The target was a DUF3558 domain-containing protein from Mycobacteroides, or possibly one domain of it.

Target sequence: MTPSTTSTDSDPVKGTTFDPCTAITEADIATWEVKPDKRDAHTTAFGQRVRGCIWDGPKWGIKIYAVDTSISQLEQPNSRFDRQERVQVGSRTGWLLHDKNWIGCSVAIPSQQAIATVQVDLNLDLTRQRYDQCPLALQIMKQIEPKIP

Starting antibody Fv, numbered sequentially along each chain (H: heavy, L: light): VH: DVQLQESGPSLVKPSQTLSLTCSVTGDSITDGIWSWIRKFPGNRLEYMGFVFGVVPFGYNPSLKSRISITRDTSKNQYYLDLNSVTTEDTATYYCANNNLEYWGQGTLVTVSA VL: DIVLTQSPATLSVTPGNSVSLSCRASQSVSKYLHWYQQKSHESPRLLIKYATTLASGIPSRFSGSGSGTDFTLSINSVETEDFGMYFCQQDNSSPVTFGGGTKLEIK

A model of the two together, with the target as the first chain:
Amino acid sequence: MTPSTTSTDSDPVKGTTFDPCTAITEADIATWEVKPDKRDAHTTAFGQRVRGCIWDGPKWGIKIYAVDTSISQLEQPNSRFDRQERVQVGSRTGWLLHDKNWIGCSVAIPSQQAIATVQVDLNLDLTRQRYDQCPLALQIMKQIEPKIP
Amino acid sequence: DVQLQESGPSLVKPSQTLSLTCSVTGDSITDGIWSWIRKFPGNRLEYMGFVFGVVPFGYNPSLKSRISITRDTSKNQYYLDLNSVTTEDTATYYCANNNLEYWGQGTLVTVSA
Amino acid sequence: DIVLTQSPATLSVTPGNSVSLSCRASQSVSKYLHWYQQKSHESPRLLIKYATTLASGIPSRFSGSGSGTDFTLSINSVETEDFGMYFCQQDNSSPVTFGGGTKLEIK
């Protein structure tokens, strides 16, 4: 399935009103080292629905999603991650998940009946260098958390 | 065109781990949904799970903590690990892309003492 | 889990005639119902996505209808290459599930 804007083929994320594409502004992204052009992303994966936006830059992509699942799904041990740990964002307890191939790191927090996530995917050079993008993912989540219901 | 190809052992002993590789050409696995499905003797299909970025992810609850699906985007490959297999895990295993539009050829894995 | 019940289990048809295959879901899957063909020694082939949309490269003699719980795959003027297994699949709810299949065979 390819990303699309809005179509008759997709349902909205039902568990939260958070919409990254409208909530995140150019002022928010000013320090993220990404281009201001954003790509709307929407997909259905295994009965889970995802709404979000992607900002691409020379070092990394920043992907911010609302996901129709529960935060408790992220507690289960998974060999895909070499880091899977609780994090505190404001008054919310969430999870930090680092892919063992070093490409992606995500921070997720509860949002209403769903979750919100910030994912930082490195470019090839930084992946080879094993650059630690998790602090950036956490920093961005802390920055935007007040906009997440 | 997207092409997927399963590889791995055809025979696994009970209690061991079944490990398969899906090699993908014609598309990058970085942003997509990449699935594993199996077909049992008797034509019953079971969706096993997928990998999609870092979050979200989804495994069939029937497989509980026995299953792990991982990826290596530098090789454009993703993997299935199924722990503690029994003879009931004998099946043809398929990898497939988003919306199950493109499937690999399938690989028969027999679990036998 | 959403159970998809396909009927009939086997359908015998003379080439040139038309058939309809049924898939009934145990609860609503909205439009998130897909149809696949699988011939002997081949991988499944996507025919219809989202209940009614013909997949790329699939002949127009195939069509899909329905929403919610009742879905139909229709094949107008069955050709010899159409014989094989047909499966429905839903991805409205986790886990993804498949129907038990309908075998389409020559009469």

Every structure and outcome here came from computation, not from experiment.

In the first step, when H:phenylalanine 52 to threonine and H:valine 55 to arginine were introduced, predicted binding weakened. Neither the starting design nor the variant could be placed reliably on the target, so contacts offered no explanation. The start remained the parent, the best design so far.

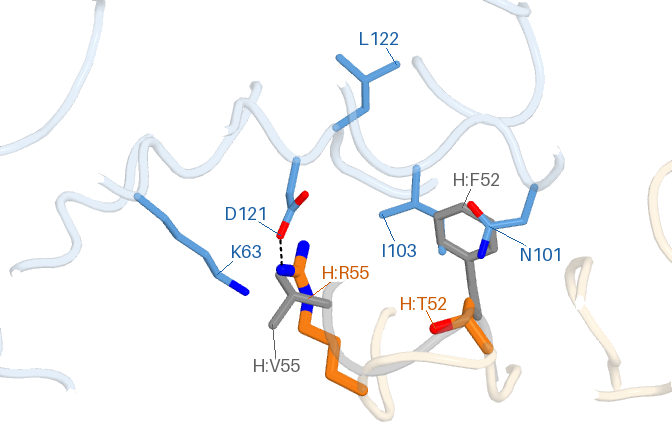
H:Phe52 to threonine and H:Val55 to arginine near target Lys63, Ile103 and Asp121, with the old binder laid onto the new pose (old side chains gray, new orange, target blue). Throughout, dashed lines are the polar contacts of just the one model drawn; the discussion ignores those that don't recur across predictions.

For the variant with H:phenylalanine 57 to valine and L:proline 95 to methionine, predicted affinity fell. The binding mode was still uncertain, and both mutations were dropped.

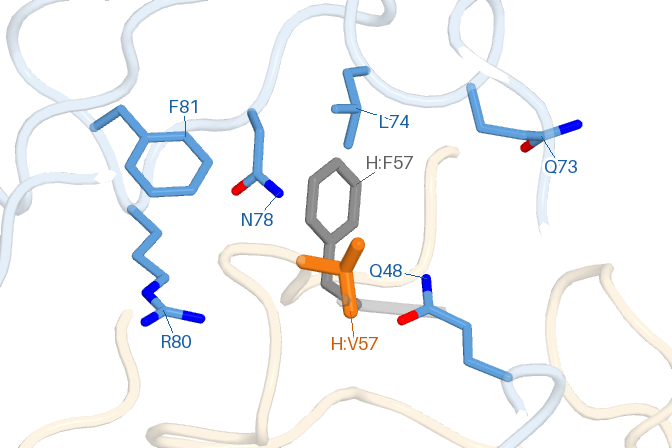
H:Phe57 to valine, with target Gln48, Gln73 and Phe81.

Should the binder carry H:glycine 53 to threonine, H:phenylalanine 57 to tyrosine and L:asparagine 92 to leucine, the model said, its affinity would fall. Again there was no dependable structure to interpret, and the parent stayed.

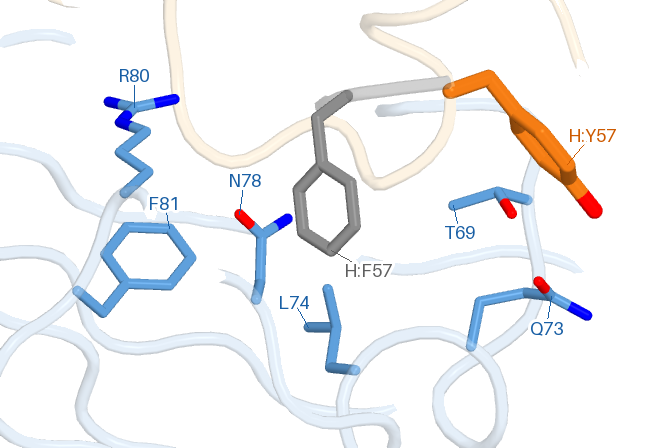
H:Phe57 to tyrosine, with target Gln73, Arg80 and Phe81.

With H:proline 56 to isoleucine, H:asparagine 99 to histidine and L:serine 94 to proline, modelled engagement of the target intensified greatly. Now we had a well-defined complex. H:Ile56, in CDR-H2, lay against target Val50, Tyr65 and Val67, a hydrophobic patch of strand residues well suited to a branched aliphatic side chain. H:His99, in CDR-H3, hydrogen-bonded to target Thr43 and the backbone of Thr44, while L:Pro94 grazed target Phe46 and Gly47. The three shared the credit, and this became the parent.

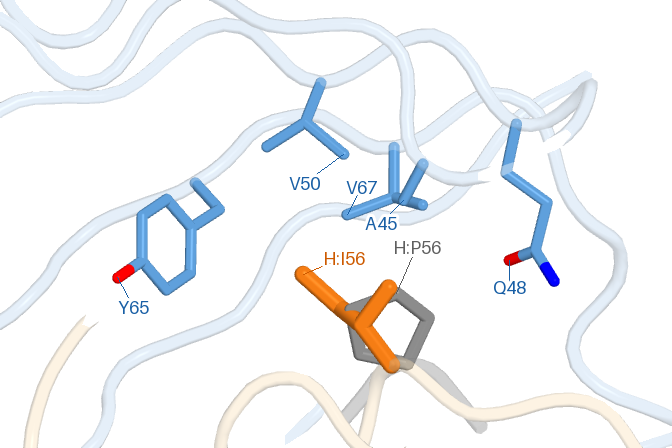
H:Pro56 to isoleucine, with target Val50, Tyr65 and Val67.

The thing to know about H:asparagine 98 to glycine with L:serine 30 to glycine was that the pair strengthened the predicted interaction. H:98 only brushed target Phe46 before and after, and L:30 had no lasting contact either way. Elsewhere, H:Asp72 came to rest against target Asn101, but the contacts did not really explain the gain. Both glycines were carried forward.

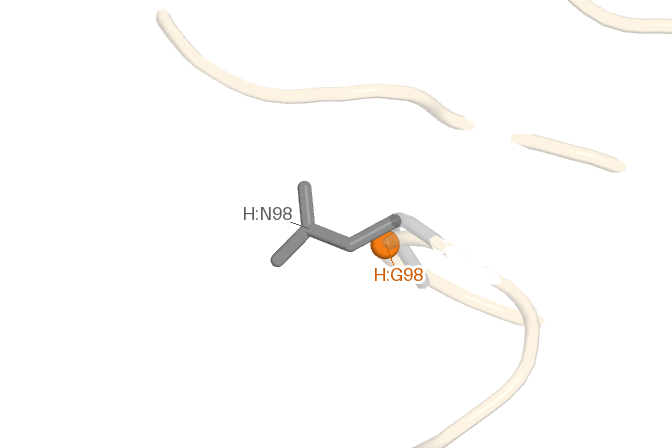
H:Asn98 to glycine, with no target residue near enough to be drawn.

When H:phenylalanine 52 to isoleucine and H:valine 54 to phenylalanine entered the parent, predicted binding weakened sharply. H:Phe52 had covered target Thr43 and Val50. H:Val54 had nestled among target Phe81, Leu97, Gly104, Ser106 and Gln119, with backbone hydrogen bonds to Arg80 and Gln119. The variant had no reliable placement, perhaps because a ring could not fit the valine's space, and it was discarded.

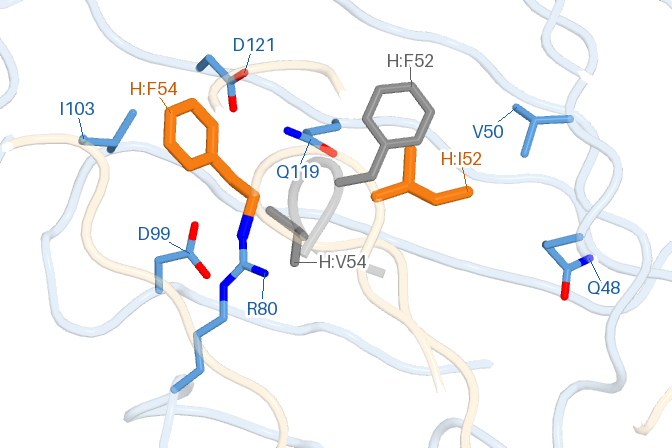
H:Val54 to phenylalanine and H:Phe52 to isoleucine, with target Val50, Arg80 and Gln119.

For H:phenylalanine 50 to tyrosine with H:valine 54 to tyrosine, computed affinity fell steeply. H:Tyr50 traded packing against target Ala45 and Phe46 for a hydrogen bond to Gln48, and H:Tyr54 only skimmed target Arg80 and Gln119. The binder shifted, breaking the salt bridge from H:Asp31 to target Lys63. A second aromatic at H:54 pointed again to crowding, though neither was tested alone. The parent stood.

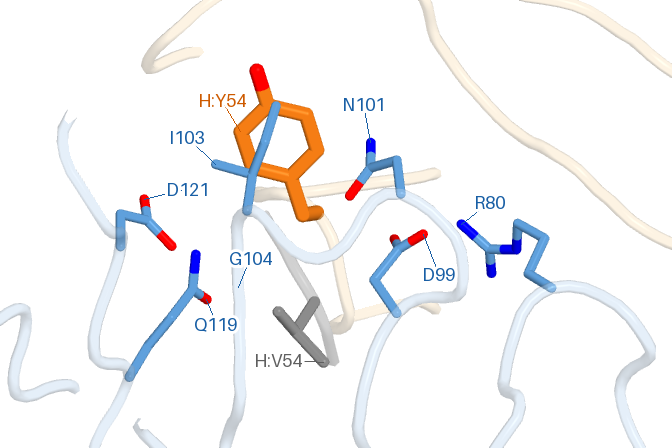
H:Val54 to tyrosine, with target Arg80, Gly104 and Gln119.

Were the binder to carry H:valine 55 to methionine and L:aspartate 91 to leucine, its affinity was expected to drop a long way. H:Val55 had sat against target Leu74 and Thr117, and L:Asp91 against target Phe46. Both replacements were hydrophobic, yet the model could no longer settle on a complex, suggesting that shape mattered as well. Neither was kept.

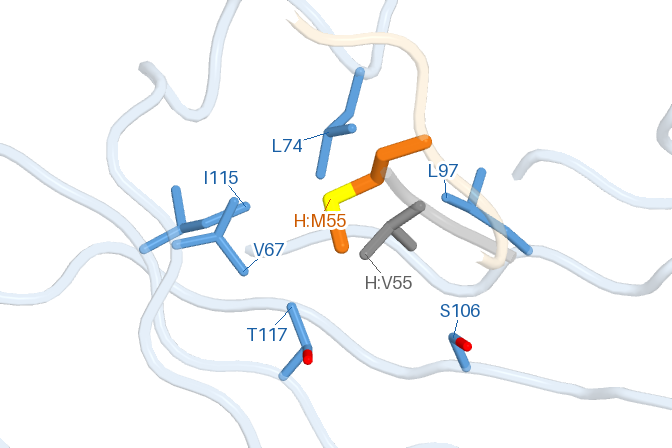
H:Val55 to methionine, with target Leu74, Leu97 and Thr117.

With H:serine 35 to valine and L:tyrosine 32 to histidine, predicted engagement waned markedly. H:Val35 made fuller contact with target Phe46 than serine had, but H:Ile33 lost its own contact there. L:Tyr32 had both packed against and hydrogen-bonded to target Asp11, which the shorter histidine hardly reached. Those losses, among others, apparently outweighed the new packing, and the parent was retained.

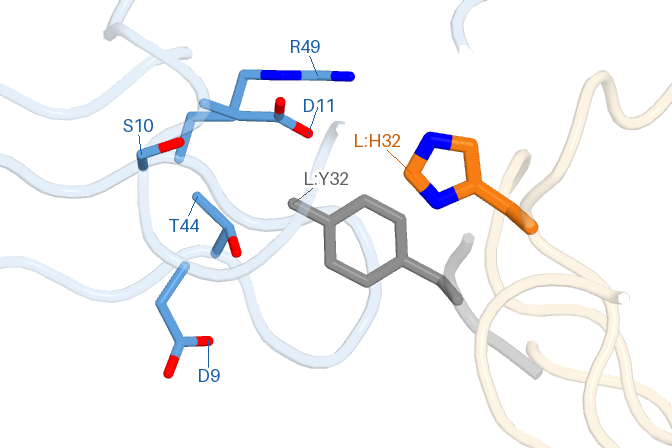
L:Tyr32 to histidine, with target Asp9, Ser10 and Asp11.

What mattered about H:serine 35 to arginine, H:isoleucine 56 to glycine and H:tyrosine 59 to glutamate was that together they severely weakened the modelled interaction. Glycine left no side chain for the target's Val50, Tyr65 and Val67, and the binder moved, with H:Val54 taking over part of that patch. H:Arg35 made only a glancing contact with target Gln48. H:Glu59 pressed closer to target Arg80 than tyrosine had, but the H:Asp31 salt bridge was gone. All three were dropped.

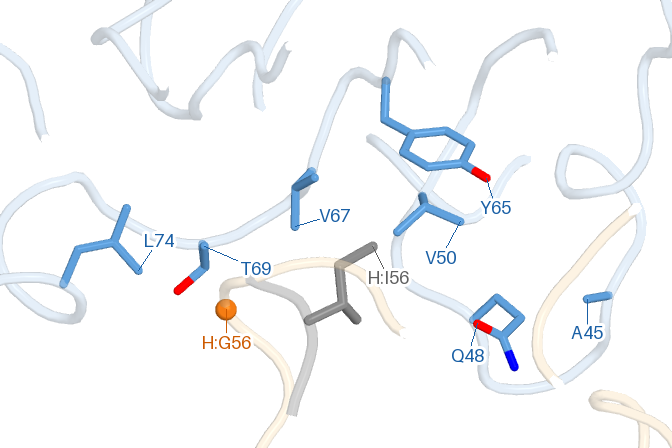
H:Ile56 to glycine, with target Val50, Tyr65, Val67 and Leu74.

When H:threonine 30 to isoleucine and L:asparagine 92 to glycine were introduced, predicted binding improved. H:Thr30, in CDR-H1, had made a backbone hydrogen bond to target Lys63; isoleucine instead packed against target Ile103 and Asp121, plausibly burying more nonpolar surface. L:Gly92 gave up a faint contact with target Gly47. Meanwhile L:Lys31 reached target Asp9, and H:Asp72 left target Asn101. The pair went forward in the new parent.

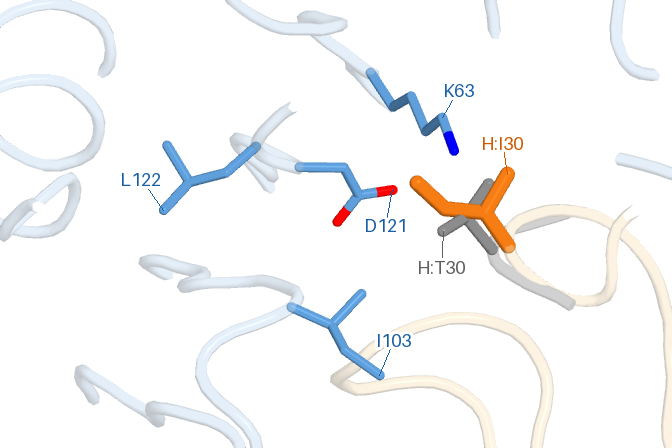
H:Thr30 to isoleucine, with target Lys63, Ile103 and Asp121.

For H:isoleucine 56 to proline with H:phenylalanine 57 to asparagine, predicted affinity plunged. H:Phe57 had leaned on target Phe81, its backbone hydrogen-bonding to target Gln48 and Gln73. With two adjacent hydrophobic side chains replaced, the binding mode became uncertain, as in every earlier design with H:Pro56. The parent was unchanged.

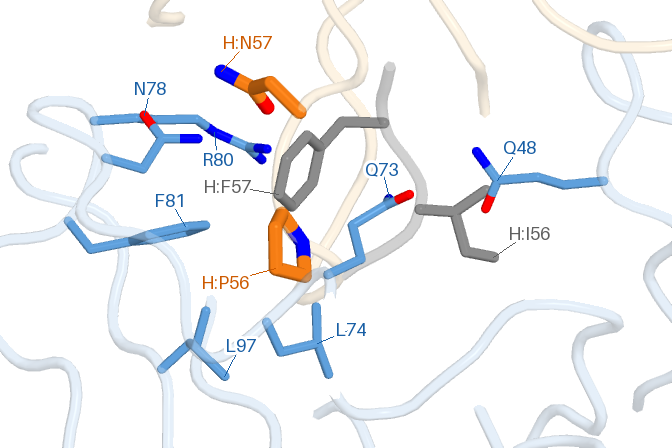
H:Ile56 to proline and H:Phe57 to asparagine, laid onto the earlier design's pose, with target Gln48, Gln73 and Phe81.

Should the binder carry H:phenylalanine 50 to tyrosine, H:phenylalanine 52 to asparagine and L:tyrosine 50 to asparagine, the prediction ran, its affinity would fall heavily. H:Tyr50 kept target Phe46 but lost Ala45. H:Asn52 abandoned target Thr43 and Val50, and L:Asn50 scarcely met target Asp9, where the tyrosine had rested. Small polar groups were probably poor substitutes for rings. The binder shifted, and the variant was set aside.

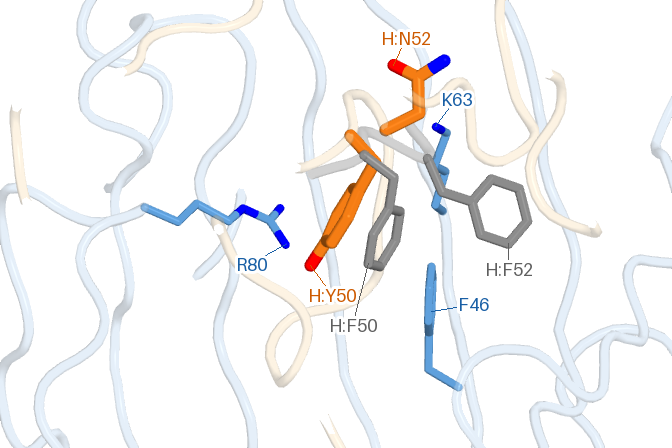
H:Phe52 to asparagine and H:Phe50 to tyrosine, with the old binder laid onto the new pose, near target Phe46, Lys63 and Arg80.

With H:phenylalanine 52 to asparagine and H:phenylalanine 57 to tyrosine, computed engagement waned. Both new residues made backbone hydrogen bonds to target Arg80, and H:Tyr57 lay against target Gln48 instead of Phe81. But the binder moved again, losing the H:Ile30 packing and the salt bridge to target Lys63, which the new bonds seemingly could not repay. The parent stayed.

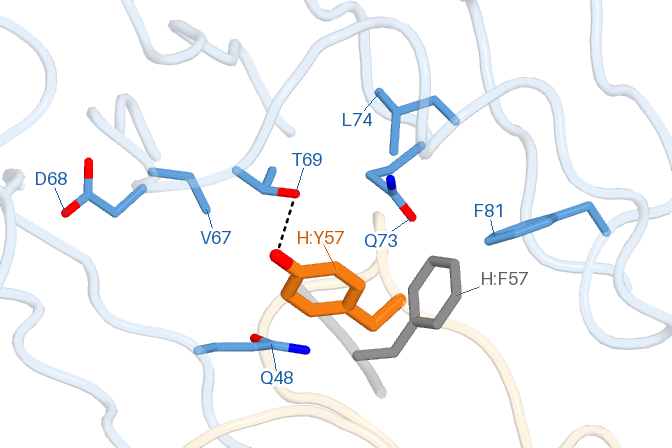
H:Phe57 to tyrosine, with target Gln48, Gln73 and Phe81.

The best design was therefore the one from step eleven, with a well-defined modelled interface and far stronger predicted binding than the start. It carried H:Ile30, H:Ile56, H:Gly98, H:His99, L:Gly30, L:Gly92 and L:Pro94.

Final sequence: VH: DVQLQESGPSLVKPSQTLSLTCSVTGDSIIDGIWSWIRKFPGNRLEYMGFVFGVVIFGYNPSLKSRISITRDTSKNQYYLDLNSVTTEDTATYYCANGHLEYWGQGTLVTVSA VL: DIVLTQSPATLSVTPGNSVSLSCRASQSVGKYLHWYQQKSHESPRLLIKYATTLASGIPSRFSGSGSGTDFTLSINSVETEDFGMYFCQQDGSPPVTFGGGTKLEIK

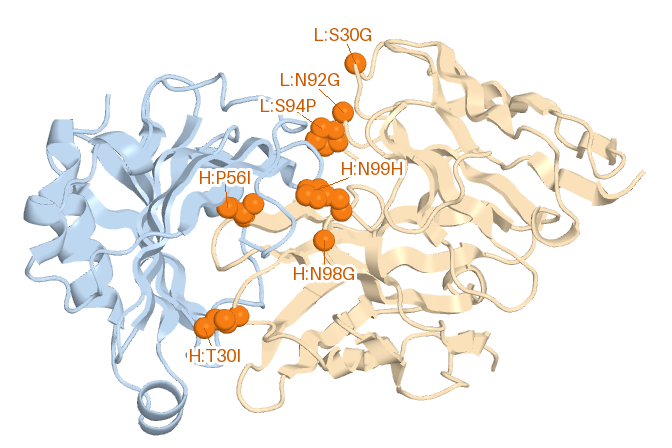
The final complex, target pale blue and binder pale orange, with side chains that differ from the start as orange spheres.

So what did this target want? Remembering that mutations always came in groups, the predictions favored a closely fitted hydrophobic CDR-H2: isoleucine at H:56 on the target's Val50, Tyr65 and Val67, compact valines at H:54 and H:55, and phenylalanines at H:50, H:52 and H:57. They favored enclosing target Phe46 with residues such as H:Ile33, H:Phe50, H:Leu100 and L:Val96, and meeting target Ile103 with isoleucine at H:30.

Polar partners completed the modelled interface: H:Asp31 for target Arg39 and Lys63, framework H:Arg71 for target Asp99, H:His99 for target Thr43, and tyrosines at L:32 and L:50 for target Asp11 and Asp9. The predictions argued against aromatics at H:54, glycine or proline at H:56, replacing the CDR-H2 phenylalanines, and gaining a hydrogen bond at the price of established packing.